# Substitutions in a minibinder against a UPF0758 domain-containing protein

Target, a UPF0758 domain-containing protein from Micrococcaceae (possibly a single domain of it): MREHTSIAQMSIGDRPRERLLSVGIRRLRDVEVLAVIIGSGIRSCSSVELAARILHRTSGAAGLAEASLEQLLEVDGVGPALAMRIVAGSELSRRAARRAKG

Starting minibinder, 86 residues: SLFRELLRDMREIAEKLEREGARMSAKQKVDGVLLVLATVIQVVNEGASPEEKRRILALLREIRRRLPPGSEARREAEETIRFVEA

Here is the predicted structure of the unmutated complex.
């Protein structure tokens, strides 16, 4: 039922969760990792496409880690629940990284 | 390698824009181009060499040229070019 055809038949697929299980988290692109966090896409775009919008707006994963709730809400397709999930996940990762560095 | 996969993806999108761009909606162009641009940002952030950046820039400029002037997709490509050059 895929009437939405991406602009290119790229090596990145629309099934990041299946790729995660088959090749492991470290082999996924940043877009695919974020797509797993997003879960389901929205009617107008897949989770991978939505992840690409977000990561482009934040200039990559490092920028995503610094993104405010307000900044994320400006991205088309990002609602409050997703924005809050991302910010909370980023904060937990920040805390873990600070403890690992000691 | 992610860099070689990226170059292949960038060539594919440039070719698709050349071949089918007139039939694609503005949204299709933005969403498709952003998939590639997000990976460019990742490759650069992971430490792309100057040679790798030159090859990425060449393909970004080809993609930009094939996008309509004033379009969102073209502006996104232009922003990414500046990101790589910075």
């Amino acid at each position: 039922m895929r009437e939405h055809t991406s602009i290119a038949q790229m090596s990145i697929g629309d099934r990041p969760r299946e790729r995660l299980l088959s090749v492991g988290i470290r082999r996924l692109r940043d877009v695919e990792v974020l797509a797993v966090i997003i879960g389901s896409g929205i009617r107008s775009c897949s989770s991978v496409e939505l992840a690409a919008r977000i990561l482009h707006r934040t200039s990559g994963a490092a920028g995503l880690a610094e993104a405010s709730l307000e900044q994320l809400l400006e991205v088309d397709g990002v609602g409050p629940a997703l924005a809050m999930r991302i910010v909370a996940g980023s904060e937990l990762s920040r805390r873990a990284a600070r403890r690992a560095k000691g | 390698s992610l860099f070689r996969e990226l170059l292949r993806d960038m060539r594919e999108i440039a070719e698709k824009l050349e071949r089918e761009g007139a039939r694609m909606s503005a949204k299709q162009k933005v969403d498709g181009v952003l998939l590639v641009l997000a990976t460019v940002i990742q490759v650069v952030n992971e430490g792309a060499s100057p040679e790798e950046k030159r090859r990425i820039l060449a393909l970004l400029r080809e993609i930009r040229r094939r996008l309509p002037p004033g379009s969102e997709a073209r502006r996104e490509a232009e922003e990414t070019i500046r990101f790589v050059e910075a």

In the starting model, binder helix 2 ran along target Val48, Glu49, Ala52, Arg53 and His56 and reached target Asp30 and Ser59. Binder helix 1 lay against target Ile7 and Met10 and formed salt bridges with target Arg29. All structures and outcomes here were computed, and none was measured in an assay.

Each candidate was built on and compared with the template, the best design up to that point. Residues belong to the binder unless identified as the target's.

## Helices 1 and 2 and their connecting loop

The first candidate carried proline in place of Glu5 and isoleucine in place of Asn45, which greatly worsened predicted binding. In the template, Glu5 formed a salt bridge with target Arg29, and Asn45 hydrogen-bonded to the backbone of target Ser59. The candidate could not be placed reliably on the target. Neither new side chain can make those bonds, and proline may have disturbed helix 1, but the two effects were not separated.

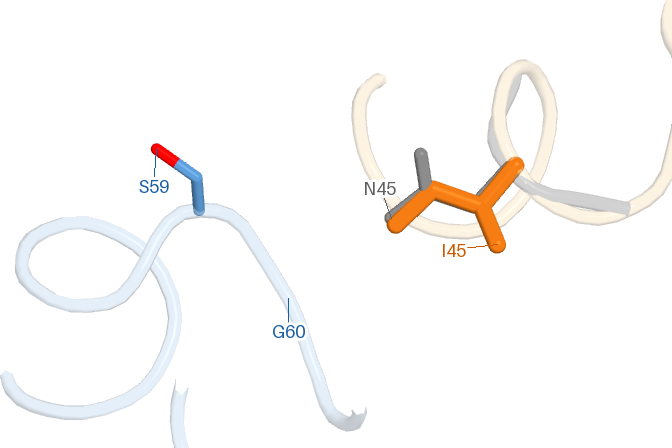
Isoleucine in place of Asn45, overlaid on the template's pose near target Ser59 and Gly60, with the old side chain gray, the new one orange and target residues blue. Here and below, any dashes link polar atoms that lie close in one sampled model; the text follows the consensus of the predictions, so the two can differ.

For isoleucine in place of Leu35, the computed verdict was an improved binder. Leucine, midway along helix 2, had rested against target Val48 and Glu49. Isoleucine kept those contacts and added target Ala8, Ile12 and Ala52, suggesting that its shape covered this largely nonpolar patch more fully. This candidate became the template.

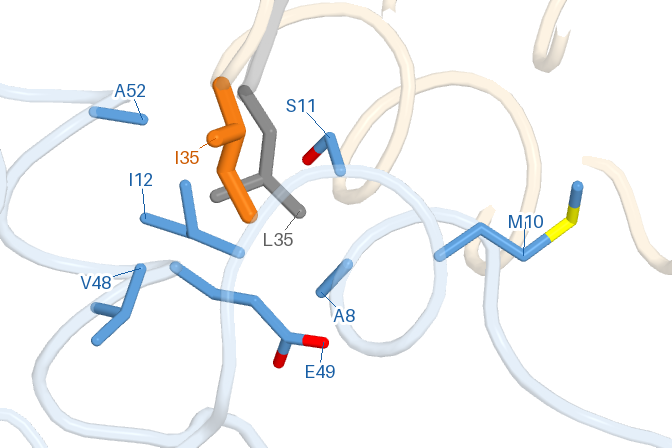
Isoleucine in place of Leu35, with target Ala8, Ile12, Val48, Glu49 and Ala52.

Proline in place of Met24 sharply weakened modelled binding. Methionine had reached from the loop to target Ile7, and the candidate had no dependable binding arrangement. Loss of that hydrophobic contact, or a stiffened loop ahead of helix 2, could have been responsible.

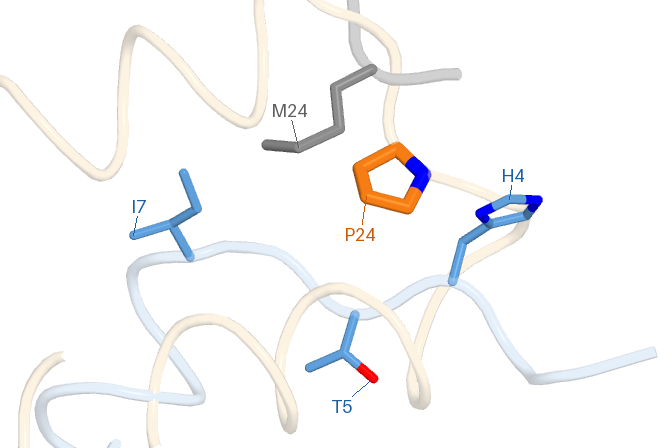
Proline in place of Met24, overlaid on the template's pose near target His4, Thr5 and Ile7.

When introduced into helix 2, arginine in place of Gln42 severely impaired predicted binding. Glutamine had hydrogen-bonded to both the backbone and the side chain of target Asp30. Although arginine offered a complementary charge, no convincing complex emerged, perhaps because it was too long for this closely fitted polar site.

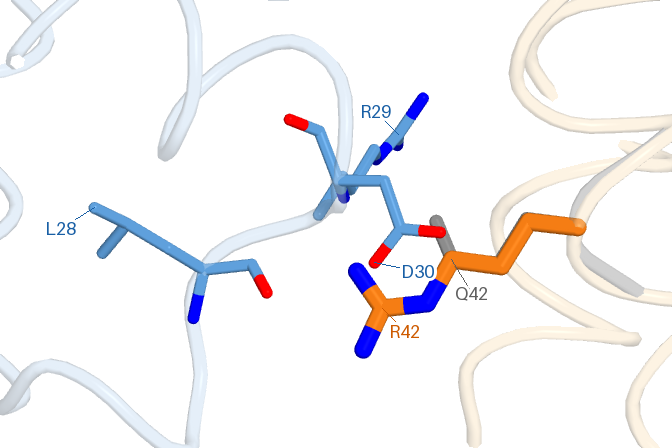
Arginine in place of Gln42, overlaid on the template's pose near target Leu28, Arg29 and Asp30.

## Around target His56

Alanine in place of Glu79 was expected to leave affinity about the same. The glutamate, on helix 4, had only grazed target His56, and alanine made no persistent contact, consistent with a peripheral position. Leu17 also lost its contact with target Ile7. The substitution was not retained.

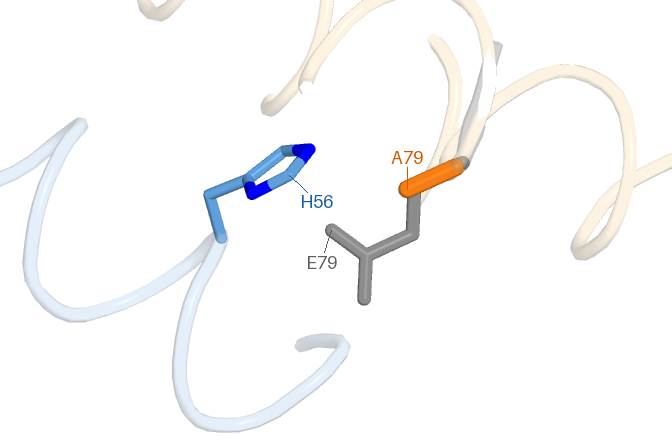
Alanine in place of Glu79, with target His56.

When the binder took on glycine in place of Leu37 and aspartate in place of Thr80, the predicted result was improved binding. Leu37 had leaned on target His56 and Thr80 had hydrogen-bonded to it, whereas both replacements scarcely reached it. Glu76 also lost its hydrogen bond to that histidine, and packing lapsed between Lys27 and target Ser44 and between Leu34 and target Arg53.

In exchange, Lys27 gained a salt bridge with target Glu49, the Leu34 backbone bonded to target His56, and Ala38 met target Val31. Less bulk near the histidine may have let helix 2 settle differently, although neither substitution could be credited alone. Both were carried forward.

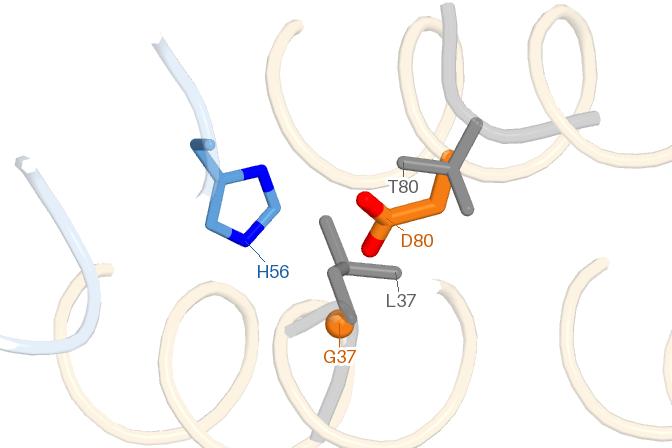
Glycine in place of Leu37 and aspartate in place of Thr80, with target His56.

## Helix 2 between target Glu49 and Asp30

The next candidate combined glutamate in place of Arg4 with serine in place of Asp31, which improved modelled binding. Position 4 had no lasting target contact in either form. Asp31 had held a negative charge beside target Glu49, whereas serine hydrogen-bonded to it, and Thr39 gained packing against target Arg29. Relief of charge repulsion was the likeliest explanation, though serine was not examined alone. Both substitutions entered the template.

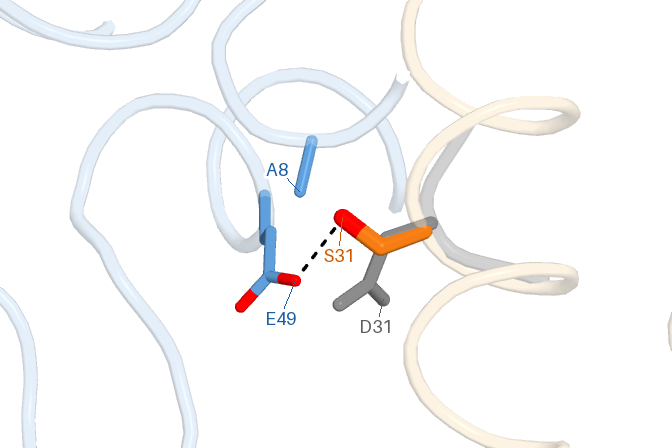
Serine in place of Asp31, with target Ala8 and Glu49.

For glutamate in place of Gln42, the computed verdict was a greatly impaired binder. Glutamate kept the bond to the backbone of target Asp30 but lost the one to its side chain, and Thr39 lost its hydrogen bond to target Arg29. Glu46 no longer lay close to target Asp30, but this apparently did not offset exchanging a hydrogen-bond donor for a repelling charge at position 42.

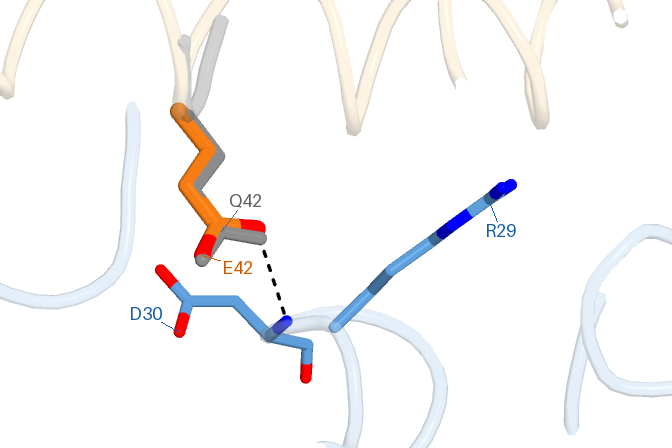
Glutamate in place of Gln42, with target Arg29 and Asp30.

Tryptophan in place of Ile35 strengthened predicted binding. The binder shifted, and position 35 kept target Ile12 and Val48 while trading target Glu49 and Ala52 for target Gly13, Arg29, Val31 and Glu32. Leu34 regained target Arg53, with which Glu72 formed a salt bridge, while Ile13 and Leu17 left target Ile7. The broad indole ring probably covered surface beyond the reach of smaller side chains. This candidate became the template.

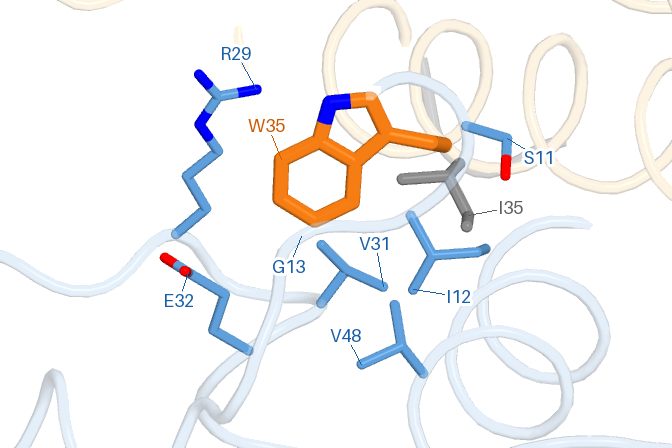
Tryptophan in place of Ile35, with target Ile12, Gly13, Arg29, Val31, Glu32 and Val48.

Introduced together, leucine in place of Ile13 and tyrosine in place of Trp35 impaired modelled binding. Position 13 moved from target Met10 to target Ile7. Tyrosine retained much of the tryptophan's packing and hydrogen-bonded to target Arg29, but no longer reached target Gly13 or Glu32. The new bond may not have compensated for the smaller ring, although Leu13 could also have contributed.

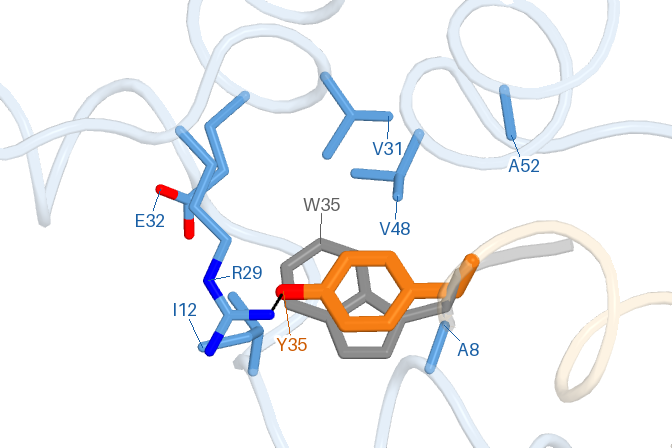
Tyrosine in place of Trp35, with target Ile12, Arg29, Val31, Glu32 and Val48.

## The flanks near target Arg53, Arg29 and Met10

Tyrosine in place of Leu34 was expected to lower affinity substantially. Leucine had lain against target Arg53, and tyrosine additionally touched target Ala52 and His56. However, Trp35 lost target Ile12, and the salt bridge from Glu72 to target Arg53 disappeared. The ring seemed to gain its own contacts at its neighbours' expense.

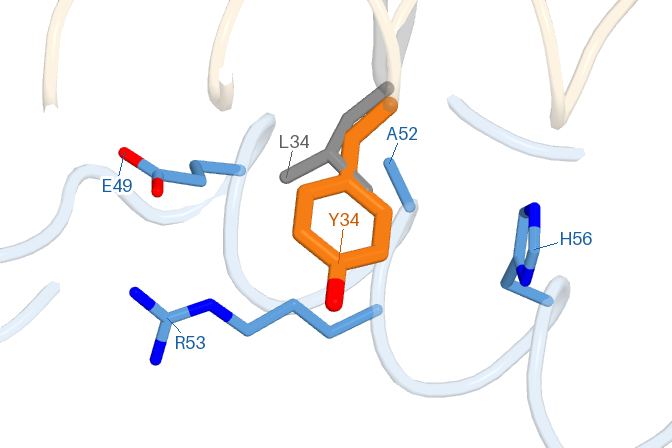
Tyrosine in place of Leu34, with target Glu49, Ala52, Arg53 and His56.

With serine in place of Lys27 and isoleucine in place of Leu34, the predicted result was a large loss of binding. Lys27 had bonded to the backbone of target Ser44 and paired with target Glu49, while Leu34 met target Arg53. The candidate's position on the target was uncertain. Serine lacks lysine's reach and charge, and isoleucine branches closer to the backbone than leucine, so either could have mattered.

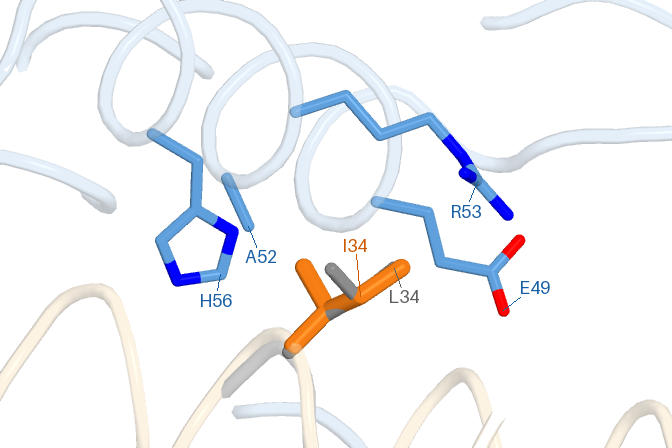
Isoleucine in place of Leu34, overlaid on the template's pose near target Glu49, Ala52, Arg53 and His56.

Another candidate carried tyrosine in place of Glu5 and leucine in place of Trp35, which worsened predicted binding. Position 5 gave up its salt bridge with target Arg29 for contact with target Glu3 and His4, and Leu35 reached only target Ile7 and Val48. The binder shifted, with helix 1 leaving target Met10 for target His4 and Ile7, and Glu72 parting from target Arg53. Lost charge pairing and reduced packing were both plausible causes.

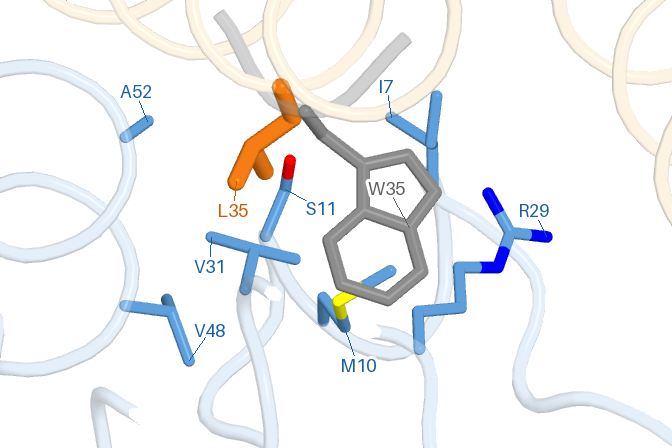
Leucine in place of Trp35, with target Ile7, Met10, Arg29, Val31 and Val48.

For tryptophan in place of Gln28 with glutamine in place of Leu34, the computed verdict was a much poorer binder. Position 28 touched target Ile7 before and after, but Gln34 only brushed target Glu49, Ala52 and Arg53. Ile13 lost target Met10, and Glu72 lost its salt bridge. Glutamine may have been a poor stand-in for leucine's nonpolar packing, though a cost from Trp28 was not excluded.

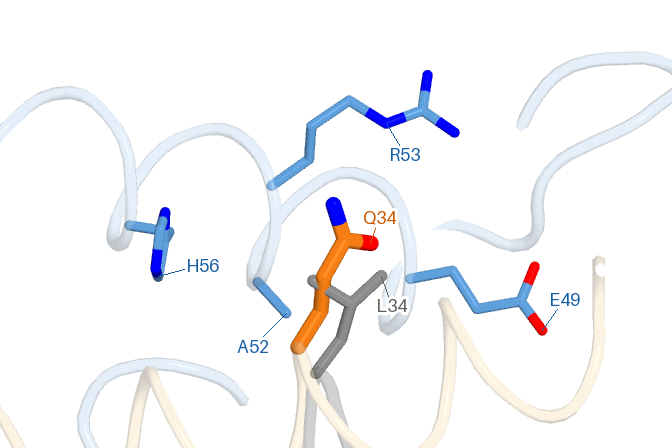
Glutamine in place of Leu34, with target Glu49, Ala52, Arg53 and His56.

Tyrosine in place of Glu5, on its own, weakened modelled binding. The salt bridge with target Arg29 gave way to a glancing contact. Lys16 lost target Met10, which Trp35 picked up while leaving target Gly13. This pointed to a useful role for the acid at position 5, and meant that the earlier loss with Tyr5 and Leu35 could not be assigned to leucine alone.

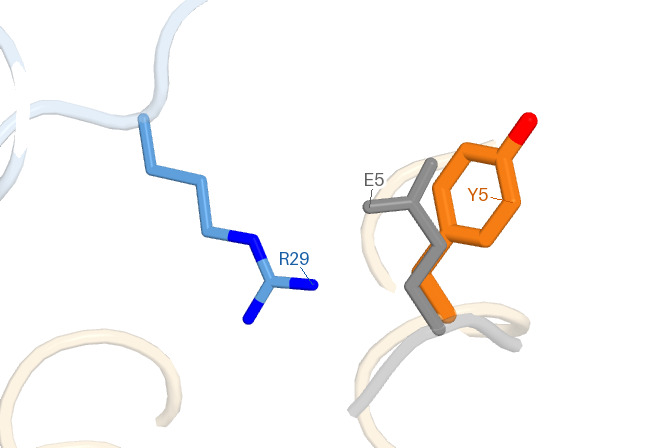
Tyrosine in place of Glu5, with target Arg29.

Introduced as a pair, arginine in place of Lys16 and aspartate in place of Ile41 severely impaired predicted binding. Position 16 switched from target Met10 to target Ile7. Ile41 had sat against target His56 and Ser59, whereas aspartate hardly met target Leu55 and His56. Replacing hydrophobic packing with a short, charged group was the more drastic chemical change, but its effect was not isolated.

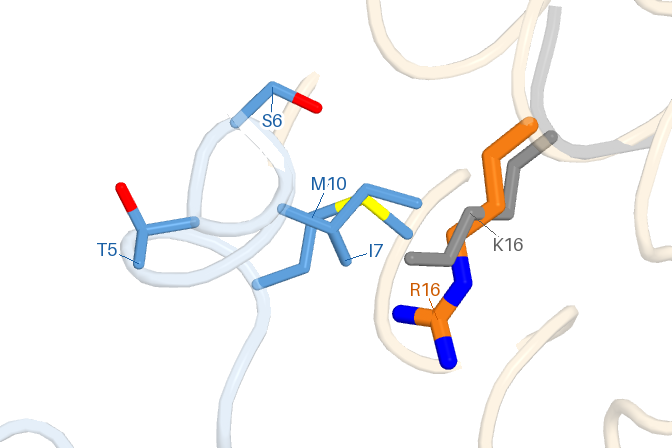
Arginine in place of Lys16, with target Thr5, Ser6, Ile7 and Met10.

Alanine in place of Lys27 together with asparagine in place of Gln42 was expected to lower affinity greatly. Asparagine preserved the hydrogen bonds to target Asp30, but alanine kept neither of lysine's links to target Ser44 and Glu49. Trp35 also lost target Gly13, and Glu72 lost target Arg53. The contacts suggested that the missing lysine mattered, although the shorter amide may also have displaced helix 2.

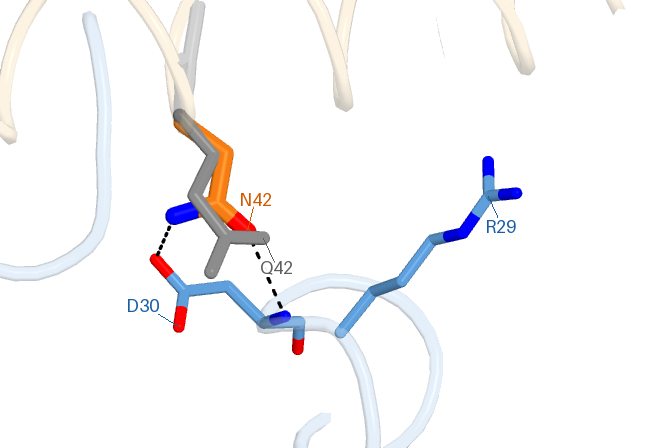
Asparagine in place of Gln42, with target Arg29 and Asp30.

When the binder took on arginine in place of Glu12 and histidine in place of Leu34, the modelled result was a large loss of binding. Glu12 had made no stable contact, and arginine only skimmed target Met10. Like tyrosine, His34 spread from target Arg53 onto target Ala52 and His56, while the salt bridges of Lys27 and Glu72 were lost. A ring again seemed ill suited here, though Arg12 may have shared in the effect.

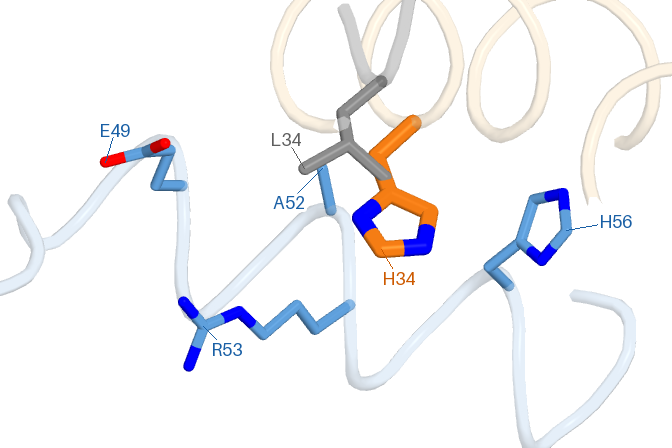
Histidine in place of Leu34, with target Glu49, Ala52, Arg53 and His56.

A further candidate carried leucine in place of Lys16, which left predicted binding about the same. Leucine kept target Met10 and added target Thr5, Ser6 and Ile7. Arg19 gained target His4, while Ile13 lost target Met10. The contacts did not explain why the wider packing brought no benefit, and the template was unchanged.

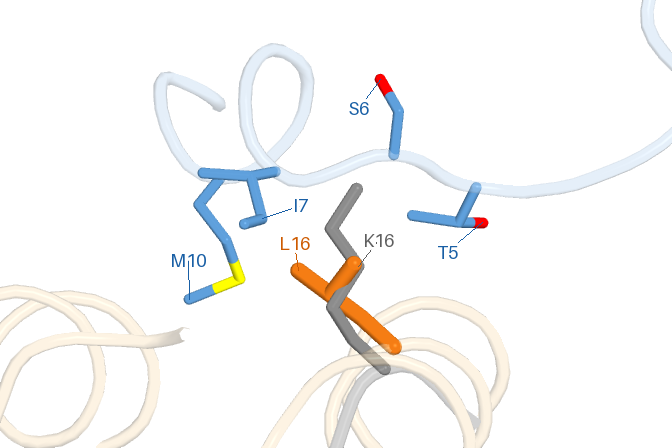
Leucine in place of Lys16, with target Thr5, Ser6, Ile7 and Met10.

## The interface as a whole

The best design carried glutamate in place of Arg4, serine in place of Asp31, tryptophan in place of Leu35, glycine in place of Leu37 and aspartate in place of Thr80. Its interface was modelled with confidence, and its predicted binding was far better than that of the starting design.

Final sequence: SLFEELLRDMREIAEKLEREGARMSAKQKVSGVLWVGATVIQVVNEGASPEEKRRILALLREIRRRLPPGSEARREAEEDIRFVEA

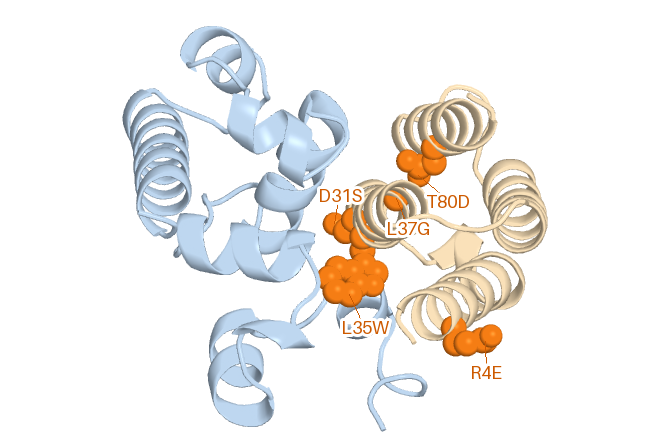
The final complex, with the target pale blue, the binder pale orange and side chains that differ from the start as orange spheres.

The predictions favored an interface carried by helix 2, with a large hydrophobic side chain at position 35, best of all tryptophan, against target Ile12, Val31 and Val48. Beside it they favored leucine at position 34, and at position 42 a neutral glutamine bonded to target Asp30. On helix 1, they favored glutamate at position 5, paired with target Arg29. Paired substitutions gave less direct support for a small, neutral hydrogen-bonding residue at 31 and lysine at 27, both facing target Glu49, and for isoleucine at 41 and glycine at 37 with aspartate at 80 near target His56.

The predictions disfavored either charge at position 42, proline at 24, and tyrosine at 5 or 34. Every other candidate that replaced Leu34 also fared far worse, although each carried a second substitution. Added contacts alone were a poor guide, and the favored designs combined broad packing at position 35 with intact polar links to target Arg29, Asp30 and Glu49.